# Minibinder variants against nuclear protein SET

The target is nuclear protein SET from the Patescibacteria group, possibly a single domain of it.

Target sequence: MKKIYIGKSRIDGKGIFAGEFIPKGKLIQYISGTKVKKLPKTKEDSLSIPTWFGLGRSYWMDPGNGSFRYLNHSCDPSAAVSGTKSLVALRDIPQNEEITFDYSMTDADPLWEMACSCKAKNCRGTIHSIQFVSPDIFKKHMPHVPRYFQRLYLRTYVSGKVKSKNHAG

Starting binder: MSEKRKKVLELAKIFLEKAEKTTDPEEKFKLLSVVKFMTDPQPEEEPGLLEDAEIAVNFMFPPELYKDLINRVLFN

Computed backbone of the complex, before any changes:
Amino acid sequence: MKKIYIGKSRIDGKGIFAGEFIPKGKLIQYISGTKVKKLPKTKEDSLSIPTWFGLGRSYWMDPGNGSFRYLNHSCDPSAAVSGTKSLVALRDIPQNEEITFDYSMTDADPLWEMACSCKAKNCRGTIHSIQFVSPDIFKKHMPHVPRYFQRLYLRTYVSGKVKSKNHAG
Amino acid sequence: MSEKRKKVLELAKIFLEKAEKTTDPEEKFKLLSVVKFMTDPQPEEEPGLLEDAEIAVNFMFPPELYKDLINRVLFN
Repeated sequence: MKKIYIGKSRIDGKGIFAGEFIPKGKLIQYISGTKVKKLPKTKEDSLSIPTWFGLGRSYWMDPGNGSFRYLNHSCDPSAAVSGTKSLVALRDIPQNEEITFDYSMTDADPLWEMACSCKAKNCRGTIHSIQFVSPDIFKKHMPHVPRYFQRLYLRTYVSGKVKSKNHAG
Repeated sequence: MSEKRKKVLELAKIFLEKAEKTTDPEEKFKLLSVVKFMTDPQPEEEPGLLEDAEIAVNFMFPPELYKDLINRVLFN
């Protein structure tokens, strides 16, 4: 696995950084945490939930006090979650560059939203769960989206329920 | 292995062969992405297995391009 470290982020607070050059497609680390069951039922529930990694309909991985609590969002991410827990490089990541992923790719809560300050040229402004991700963005992440979320997105897309919330960003 | 899973893997093999023959990097990317979706480990009794494979192909490629192939391999 590749060397990583925690440092001061230009995105938000602390971040995770590459401790060495990471080639595109390489496994960076396995994401670790505690499996938690919670099904948000209201907007207030969604807003009160910490940023956890989605595992399915009502299951989450809480990084707790582990290093992955500092994995920040970017709308132009350098990494993605593949399988269930594999953090893989979407592009070459120079040593000392911040490692980021797209939080939408592991979130299925239709009530969730988060203001984004990633400063990417393509920043969506406000990010939402995977059901509201544009097809062009989703295609660029494939095949590196966990299977539950791939299935959810594709079924939502076919039913015509994928909406353009992200146009406001 | 279930009969539905065998059909999905047969379709994946056909698309993998197409990916090996194409010289277009974007077409190769789309074919390999669909192959990975079809071949990733899955629960043995995952409902909608055939339909999910069809949706993935129709998401990555224009409608109708693989309609006859999908019907022949998955829904025969």

Structures and outcomes are computed, not measured: each change in binding reflects how a structure prediction model rates the variant's interface.

## Phenylalanine 29 to lysine, phenylalanine 37 to tyrosine, glutamate 46 to aspartate

Predicted affinity is higher, and this variant becomes the incumbent. On binder helix 2, Tyr37 keeps the old ring's packing against the target's Arg147, Gln150, Arg151 and Leu154, while Lys29 only grazes the target's Met142, where phenylalanine rested. In the following loop, Asp46 keeps a salt bridge to target Arg151 but cedes Arg147 to binder Asp52. No swap can be credited alone.

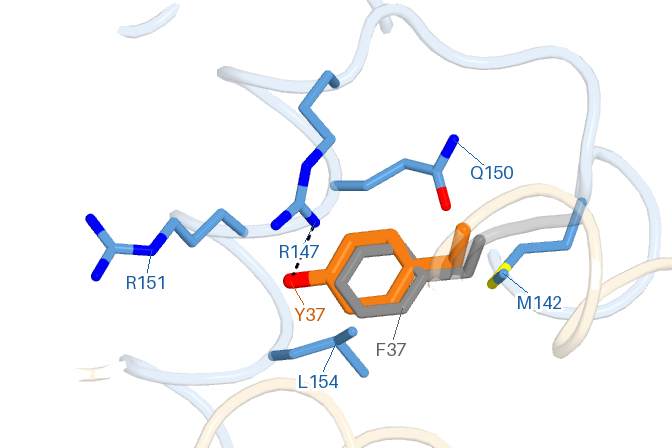
Phenylalanine 37 to tyrosine beside Arg147, Gln150, Arg151 and Leu154, with the old side chain gray, the new one orange and target residues blue. The close-ups each come from a single predicted structure, whose polar contacts are dashed; the text counts only contacts that most of the models share.

## Valine 35 to tyrosine, glutamate 45 to aspartate

Predicted affinity rises again, and both swaps are kept. Neither position, in helix 2 and the loop respectively, touches the target steadily before or after. Any benefit seems indirect: binder Lys29 gains a hydrogen bond to the backbone of target Lys140, and binder Glu51 a salt bridge to target Arg155.

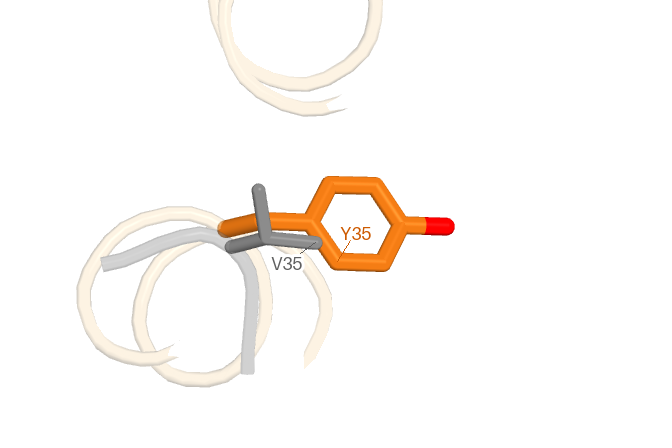
Valine 35 to tyrosine, with no target residue near enough to draw.

## Glutamine 42 to tyrosine, aspartate 52 to lysine, phenylalanine 59 to lysine

The variant has much lower predicted affinity, so the incumbent stays. No reliable binding arrangement emerges. In the incumbent, loop residue Gln42 hydrogen-bonds to target Arg147, and on helix 3 Asp52 pairs with the target's Arg147, Arg151 and Arg155. Lysine there probably repels them. The other lysine replaces a ring nestled among the target's Pro135, Phe138, Lys139, Tyr153, Leu154 and Tyr157, a largely hydrophobic pocket ill suited to charge.

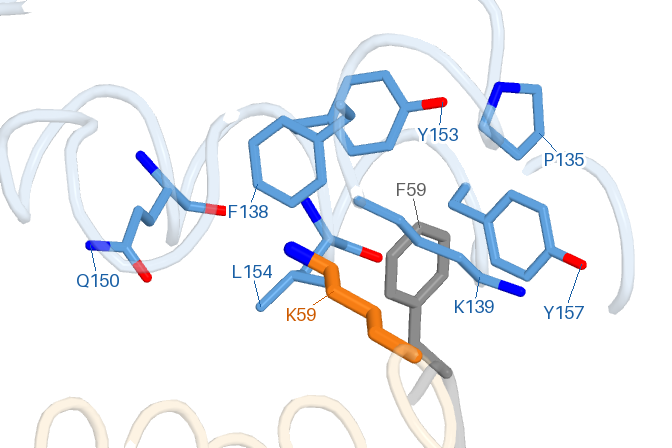
Phenylalanine 59 to lysine, laid onto the earlier pose, among target Pro135, Phe138, Tyr153, Leu154 and Tyr157.

## Lysine 36 to alanine, aspartate 52 to glutamate

Predicted affinity falls far below the incumbent's. Ala36 on helix 2 still touches target Pro143. Glu52 keeps salt bridges to the target's Arg151 and Arg155 but loses Arg147, and the binder's Gly48 and Glu51 let go of Arg155. The longer acid may fit this arginine cluster less well despite its unchanged charge.

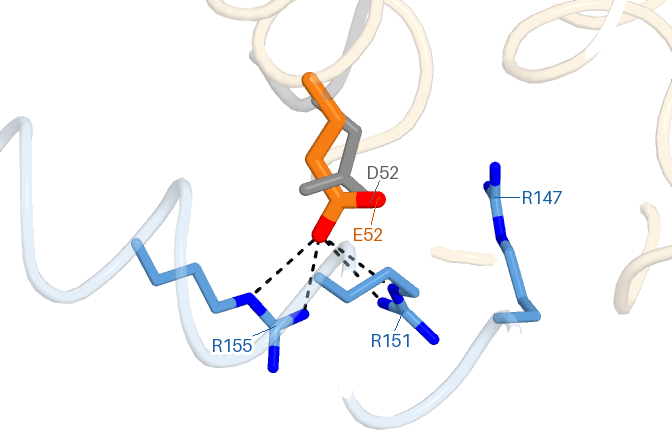
Aspartate 52 to glutamate near target Arg147, Arg151 and Arg155.

## Glutamine 42 to aspartate, glycine 48 to valine, leucine 49 to serine

With these loop swaps, predicted affinity is higher, making a new incumbent. Asp42 still lies against target Arg147 but now hydrogen-bonds to the backbone of target Tyr148. Val48 packs against Arg147, where glycine's backbone had bonded to target Arg155, and Ser49 brushes Arg155.

The rest of the loop adjusts: binder Glu44 pairs with target Lys35 and binder Asp45 settles against Tyr148, while the salt bridges from binder Asp46 and Glu51 disappear. A more acidic, reseated loop plausibly suits this basic surface.

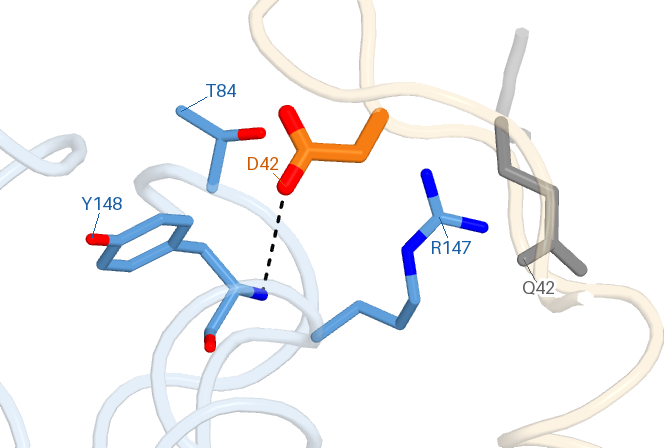
Glutamine 42 to aspartate, with the old binder laid onto the new pose, near target Thr84, Arg147 and Tyr148.

## Tyrosine 37 to glutamate, aspartate 40 to phenylalanine

A large drop in predicted affinity rules this pair out. The binder cannot be placed with confidence. Glutamate could complement the target's arginines, but probably cannot replace Tyr37's broad packing against them and target Leu154. Phenylalanine also removes a loop charge where the binder's backbone bonds to target Arg147.

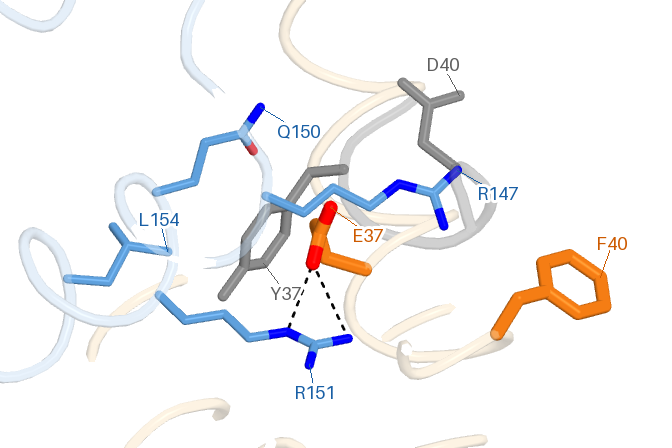
Tyrosine 37 to glutamate and aspartate 40 to phenylalanine, near target Arg147, Gln150, Arg151 and Leu154.

## Lysine 29 to valine, phenylalanine 59 to leucine

Predicted affinity is much lower, and neither swap is kept. Val29 touches target Pro143 but cannot make lysine's hydrogen bond to the target's Lys140 backbone. Leu59 stays in the pocket yet no longer reaches the target's Pro135 or Leu154, suggesting that hydrophobicity without the ring's shape is insufficient.

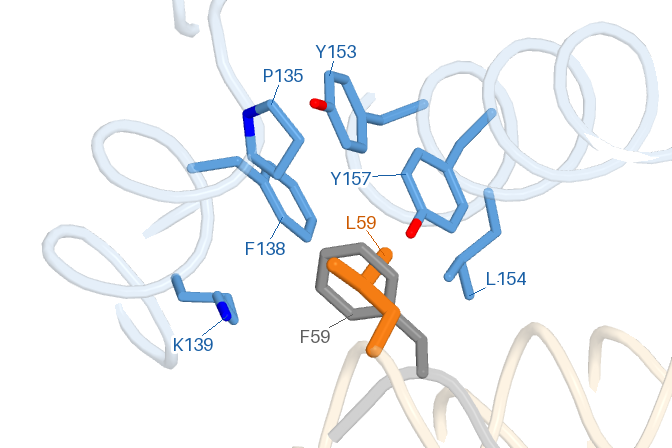
Phenylalanine 59 to leucine among target Pro135, Phe138, Tyr153, Leu154 and Tyr157.

## Aspartate 45 to arginine, aspartate 46 to glutamate, aspartate 52 to glutamate

The incumbent holds, as predicted affinity is lower. Arg45 still leans on target Tyr148, but the charge reversal removes a salt bridge to target Arg151. Both swapped loop positions lose backbone hydrogen bonds to target Arg147. Glu52 keeps its salt bridges but stops packing against Arg151, again hinting that the shorter acid fits better.

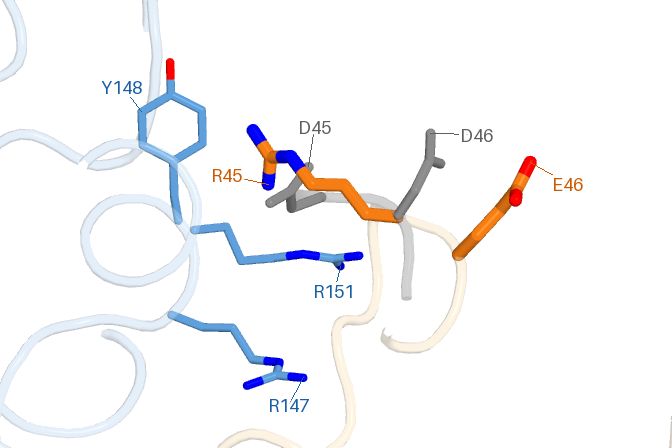
Aspartate 45 to arginine and aspartate 46 to glutamate, near target Arg147, Tyr148 and Arg151.

## Serine 33 to leucine, tyrosine 37 to isoleucine, aspartate 42 to glutamine

Predicted affinity drops sharply, leaving the incumbent in place. The binder shifts on the target. On helix 2, Leu33 keeps target Met142 but loses Pro143, and Ile37 abandons the patch around target Arg151 for Met142. Gln42 lacks the hydrogen bond to target Tyr148. Extra bulk at 33 and the missing ring may together unseat the helix.

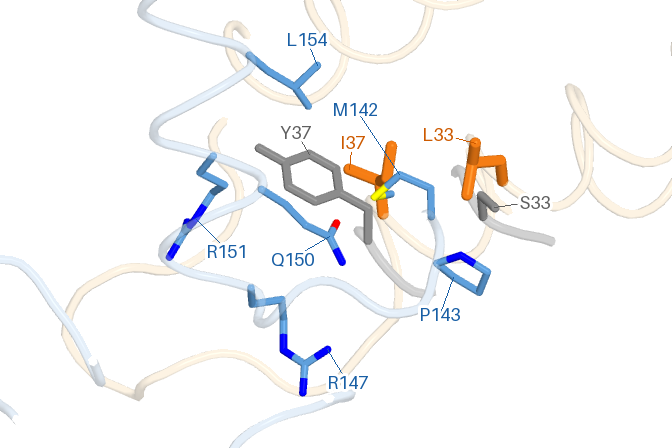
Tyrosine 37 to isoleucine and serine 33 to leucine, near target Met142, Pro143, Arg147, Arg151 and Leu154.

## Proline 47 to tyrosine, isoleucine 55 to methionine, alanine 56 to leucine

This variant falls well short of the incumbent in predicted affinity. Tyr47 preserves the loop's backbone bond to target Arg151. On helix 3, Met55 adds target Arg155 to isoleucine's partners, Leu154 and Val158, and Leu56 packs against the target's Met142 and Leu154, where alanine hardly made contact. These gains do not explain the loss; crowding or a floppier loop might.

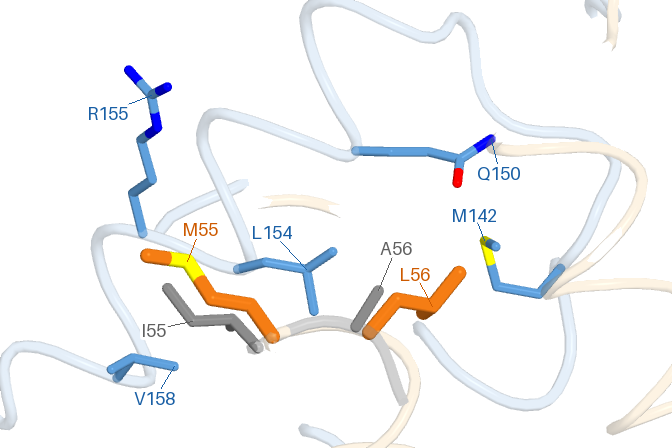
Isoleucine 55 to methionine and alanine 56 to leucine, near target Met142, Leu154, Arg155 and Val158.

## Aspartate 42 to tryptophan, glutamate 44 to glutamine, phenylalanine 59 to tyrosine

Predicted affinity is far lower, and the variant is dropped. Trp42 spreads across the target's Leu55, Thr84, Pro146, Arg147 and Tyr148, but Gln44 loses the salt bridge to target Lys35. Tyr59 hydrogen-bonds to target Tyr153 while losing Pro135. The added contacts may not repay the lost loop charges or the hydroxyl in a hydrophobic pocket.

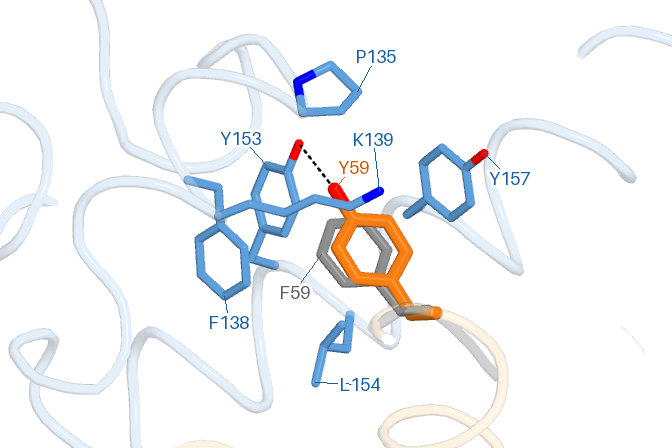
Phenylalanine 59 to tyrosine among target Pro135, Phe138, Tyr153, Leu154 and Tyr157.

## Lysine 29 to tryptophan, aspartate 45 to glutamine, phenylalanine 59 to aspartate

The incumbent keeps its place, with predicted affinity much lower for the variant. The model finds no dependable fit. The swaps remove the lysine that bonds to target Lys140, the acid that pairs with target Arg151 and the ring in the pocket. Burying aspartate there is probably especially costly.

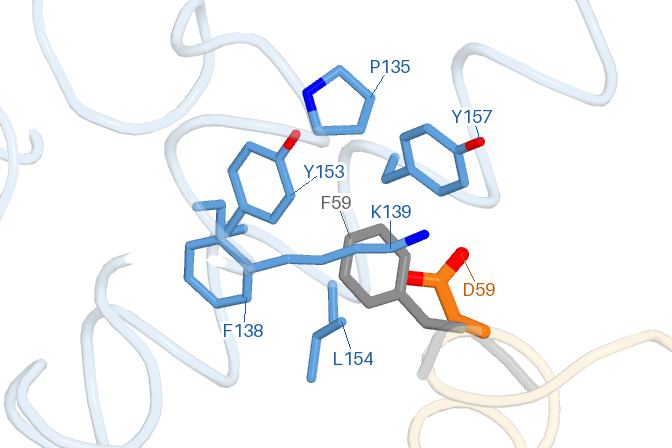
Phenylalanine 59 to aspartate, laid onto the earlier pose, among target Pro135, Phe138, Tyr153, Leu154 and Tyr157.

## Aspartate 40 to asparagine, phenylalanine 59 to serine

Predicted affinity is again far lower, so the pair is discarded. The binder's position becomes uncertain. Asparagine could in principle keep the loop's backbone bond to target Arg147, though it removes a charge. The likelier cause is serine, too small and polar to fill phenylalanine's pocket.

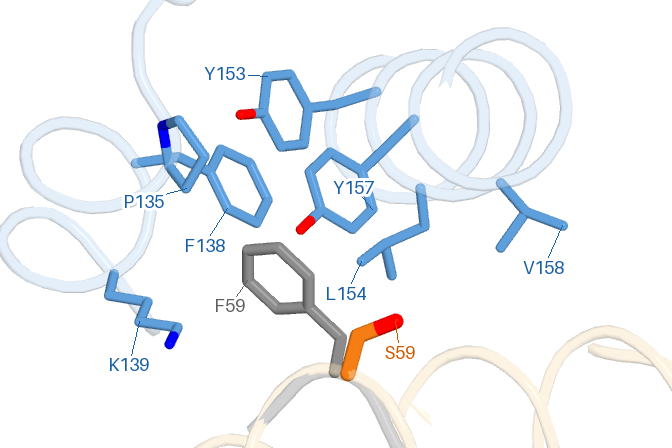
Phenylalanine 59 to serine, laid onto the earlier pose, near target Pro135, Phe138, Tyr153, Leu154, Tyr157 and Val158.

## Lysine 36 to leucine, alanine 56 to tryptophan

These swaps lower predicted affinity greatly and are not adopted. No trustworthy complex is modelled. In the incumbent, Lys36 rests on target Pro143 and Ala56 just reaches target Leu154. Tryptophan may be too large for that gap, although the lysine's loss could also matter.

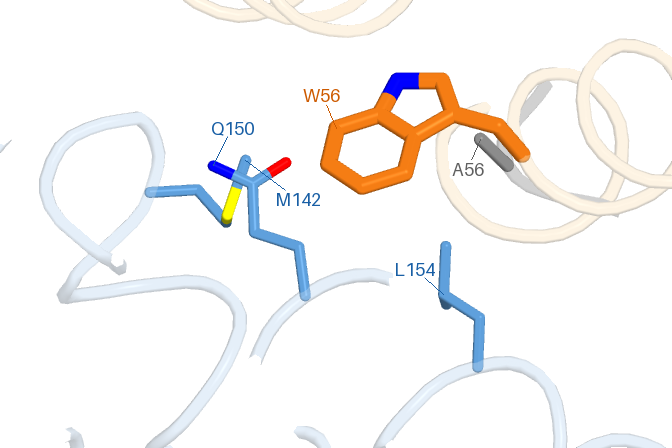
Alanine 56 to tryptophan near target Met142, Gln150 and Leu154.

## Lysine 29 to alanine, aspartate 42 to valine, alanine 56 to leucine

Against the incumbent, predicted affinity is much lower. Ala29 loses steady contact with the target. Val42 still packs against target Arg147, but its side chain cannot hydrogen-bond to Tyr148, and the binder's Glu44 and Asp45 lose their salt bridges. Leu56 packs against target Leu154, which seems not to offset the weakened polar network.

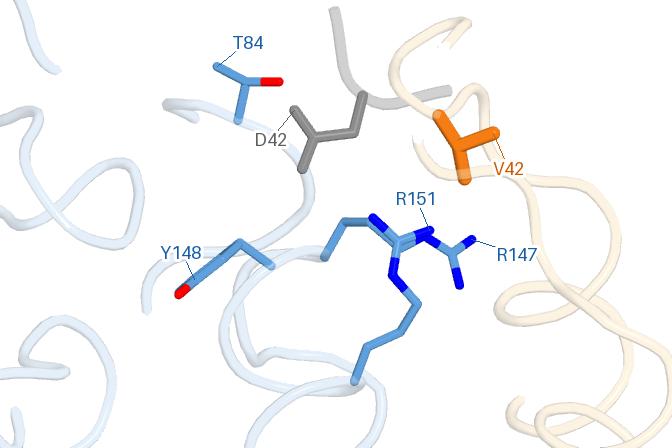
Aspartate 42 to valine near target Thr84, Arg147, Tyr148 and Arg151.

## Lysine 29 to glutamate, glutamate 44 to aspartate, valine 48 to asparagine

The variant is set aside, its predicted affinity far lower. Glu29 trades the bond to target Lys140 for a salt bridge to target Lys24. Asp44 loses target Lys35, perhaps because it is too short. Asn48 hydrogen-bonds to target Arg151 instead of packing against Arg147. The new polar contacts apparently do not make up for the old arrangement.

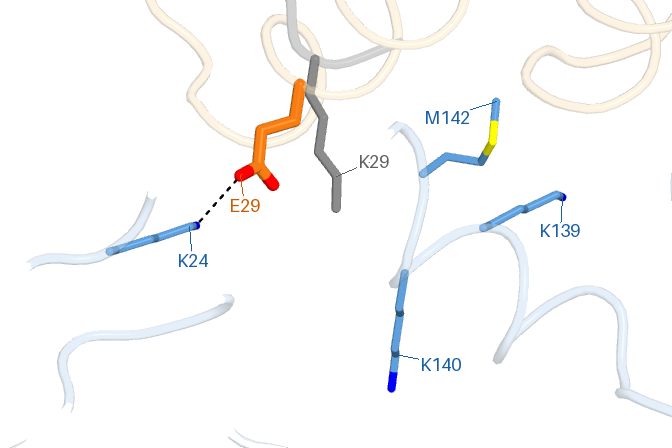
Lysine 29 to glutamate near target Lys24, Lys139, Lys140 and Met142.

## Tyrosine 37 to phenylalanine, proline 43 to glutamate, glutamate 44 to valine

Predicted affinity is lower, and the incumbent is retained. Phe37 packs against the same target residues as tyrosine, so the loop is the likelier cause. Glu43 sits more firmly against target Thr84 than proline did, but Val44 cannot pair with target Lys35. Binder Asp42 gains salt bridges to the target's Arg147 and Arg151, while binder Asp45 loses its hold on Arg151 and Tyr148.

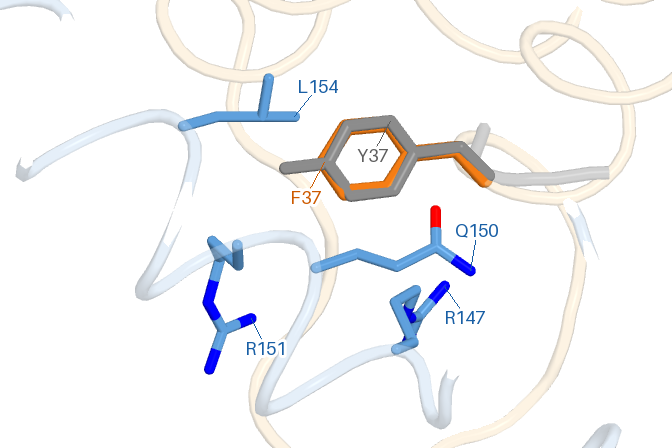
Tyrosine 37 to phenylalanine beside target Arg147, Gln150, Arg151 and Leu154.

## The best design and what the target wants

The best design is the incumbent carrying Lys29, Tyr35, Tyr37, Asp42, Asp45, Asp46, Val48 and Ser49. Its predicted affinity is far higher than the starting binder's, and its interface is modelled confidently.

Final binder: MSEKRKKVLELAKIFLEKAEKTTDPEEKKKLLSVYKYMTDPDPEDDPVSLEDAEIAVNFMFPPELYKDLINRVLFN

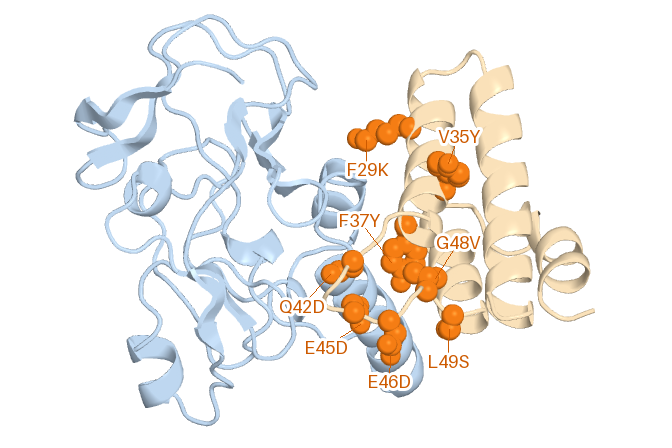
The whole final complex, with the target pale blue, the binder pale orange and side chains that differ from the start as orange spheres.

Because swaps always came in groups, preferences at single positions are inferences. The predictions favor aromatic anchors on the binder's helices: phenylalanine at 59 for the pocket around target Phe138, Tyr153 and Tyr157, and a ring at 37 across target Arg147, Arg151 and Leu154. Binder Ile55 and Met60 add hydrophobic packing, while Lys29 and Lys36 reach the target's Lys140 and Pro143.

For the basic surface, they favor acids of suitable length: aspartates at binder positions 40, 42, 45, 46 and 52 around the target's arginines, and glutamate at 44 to reach target Lys35. Val48 adds packing against target Arg147.

They disfavor replacing Phe59, losing the ring at 37, removing or reversing those charges, and enlarging Ser33 or Ala56. Extra contacts alone do not reliably raise predicted affinity.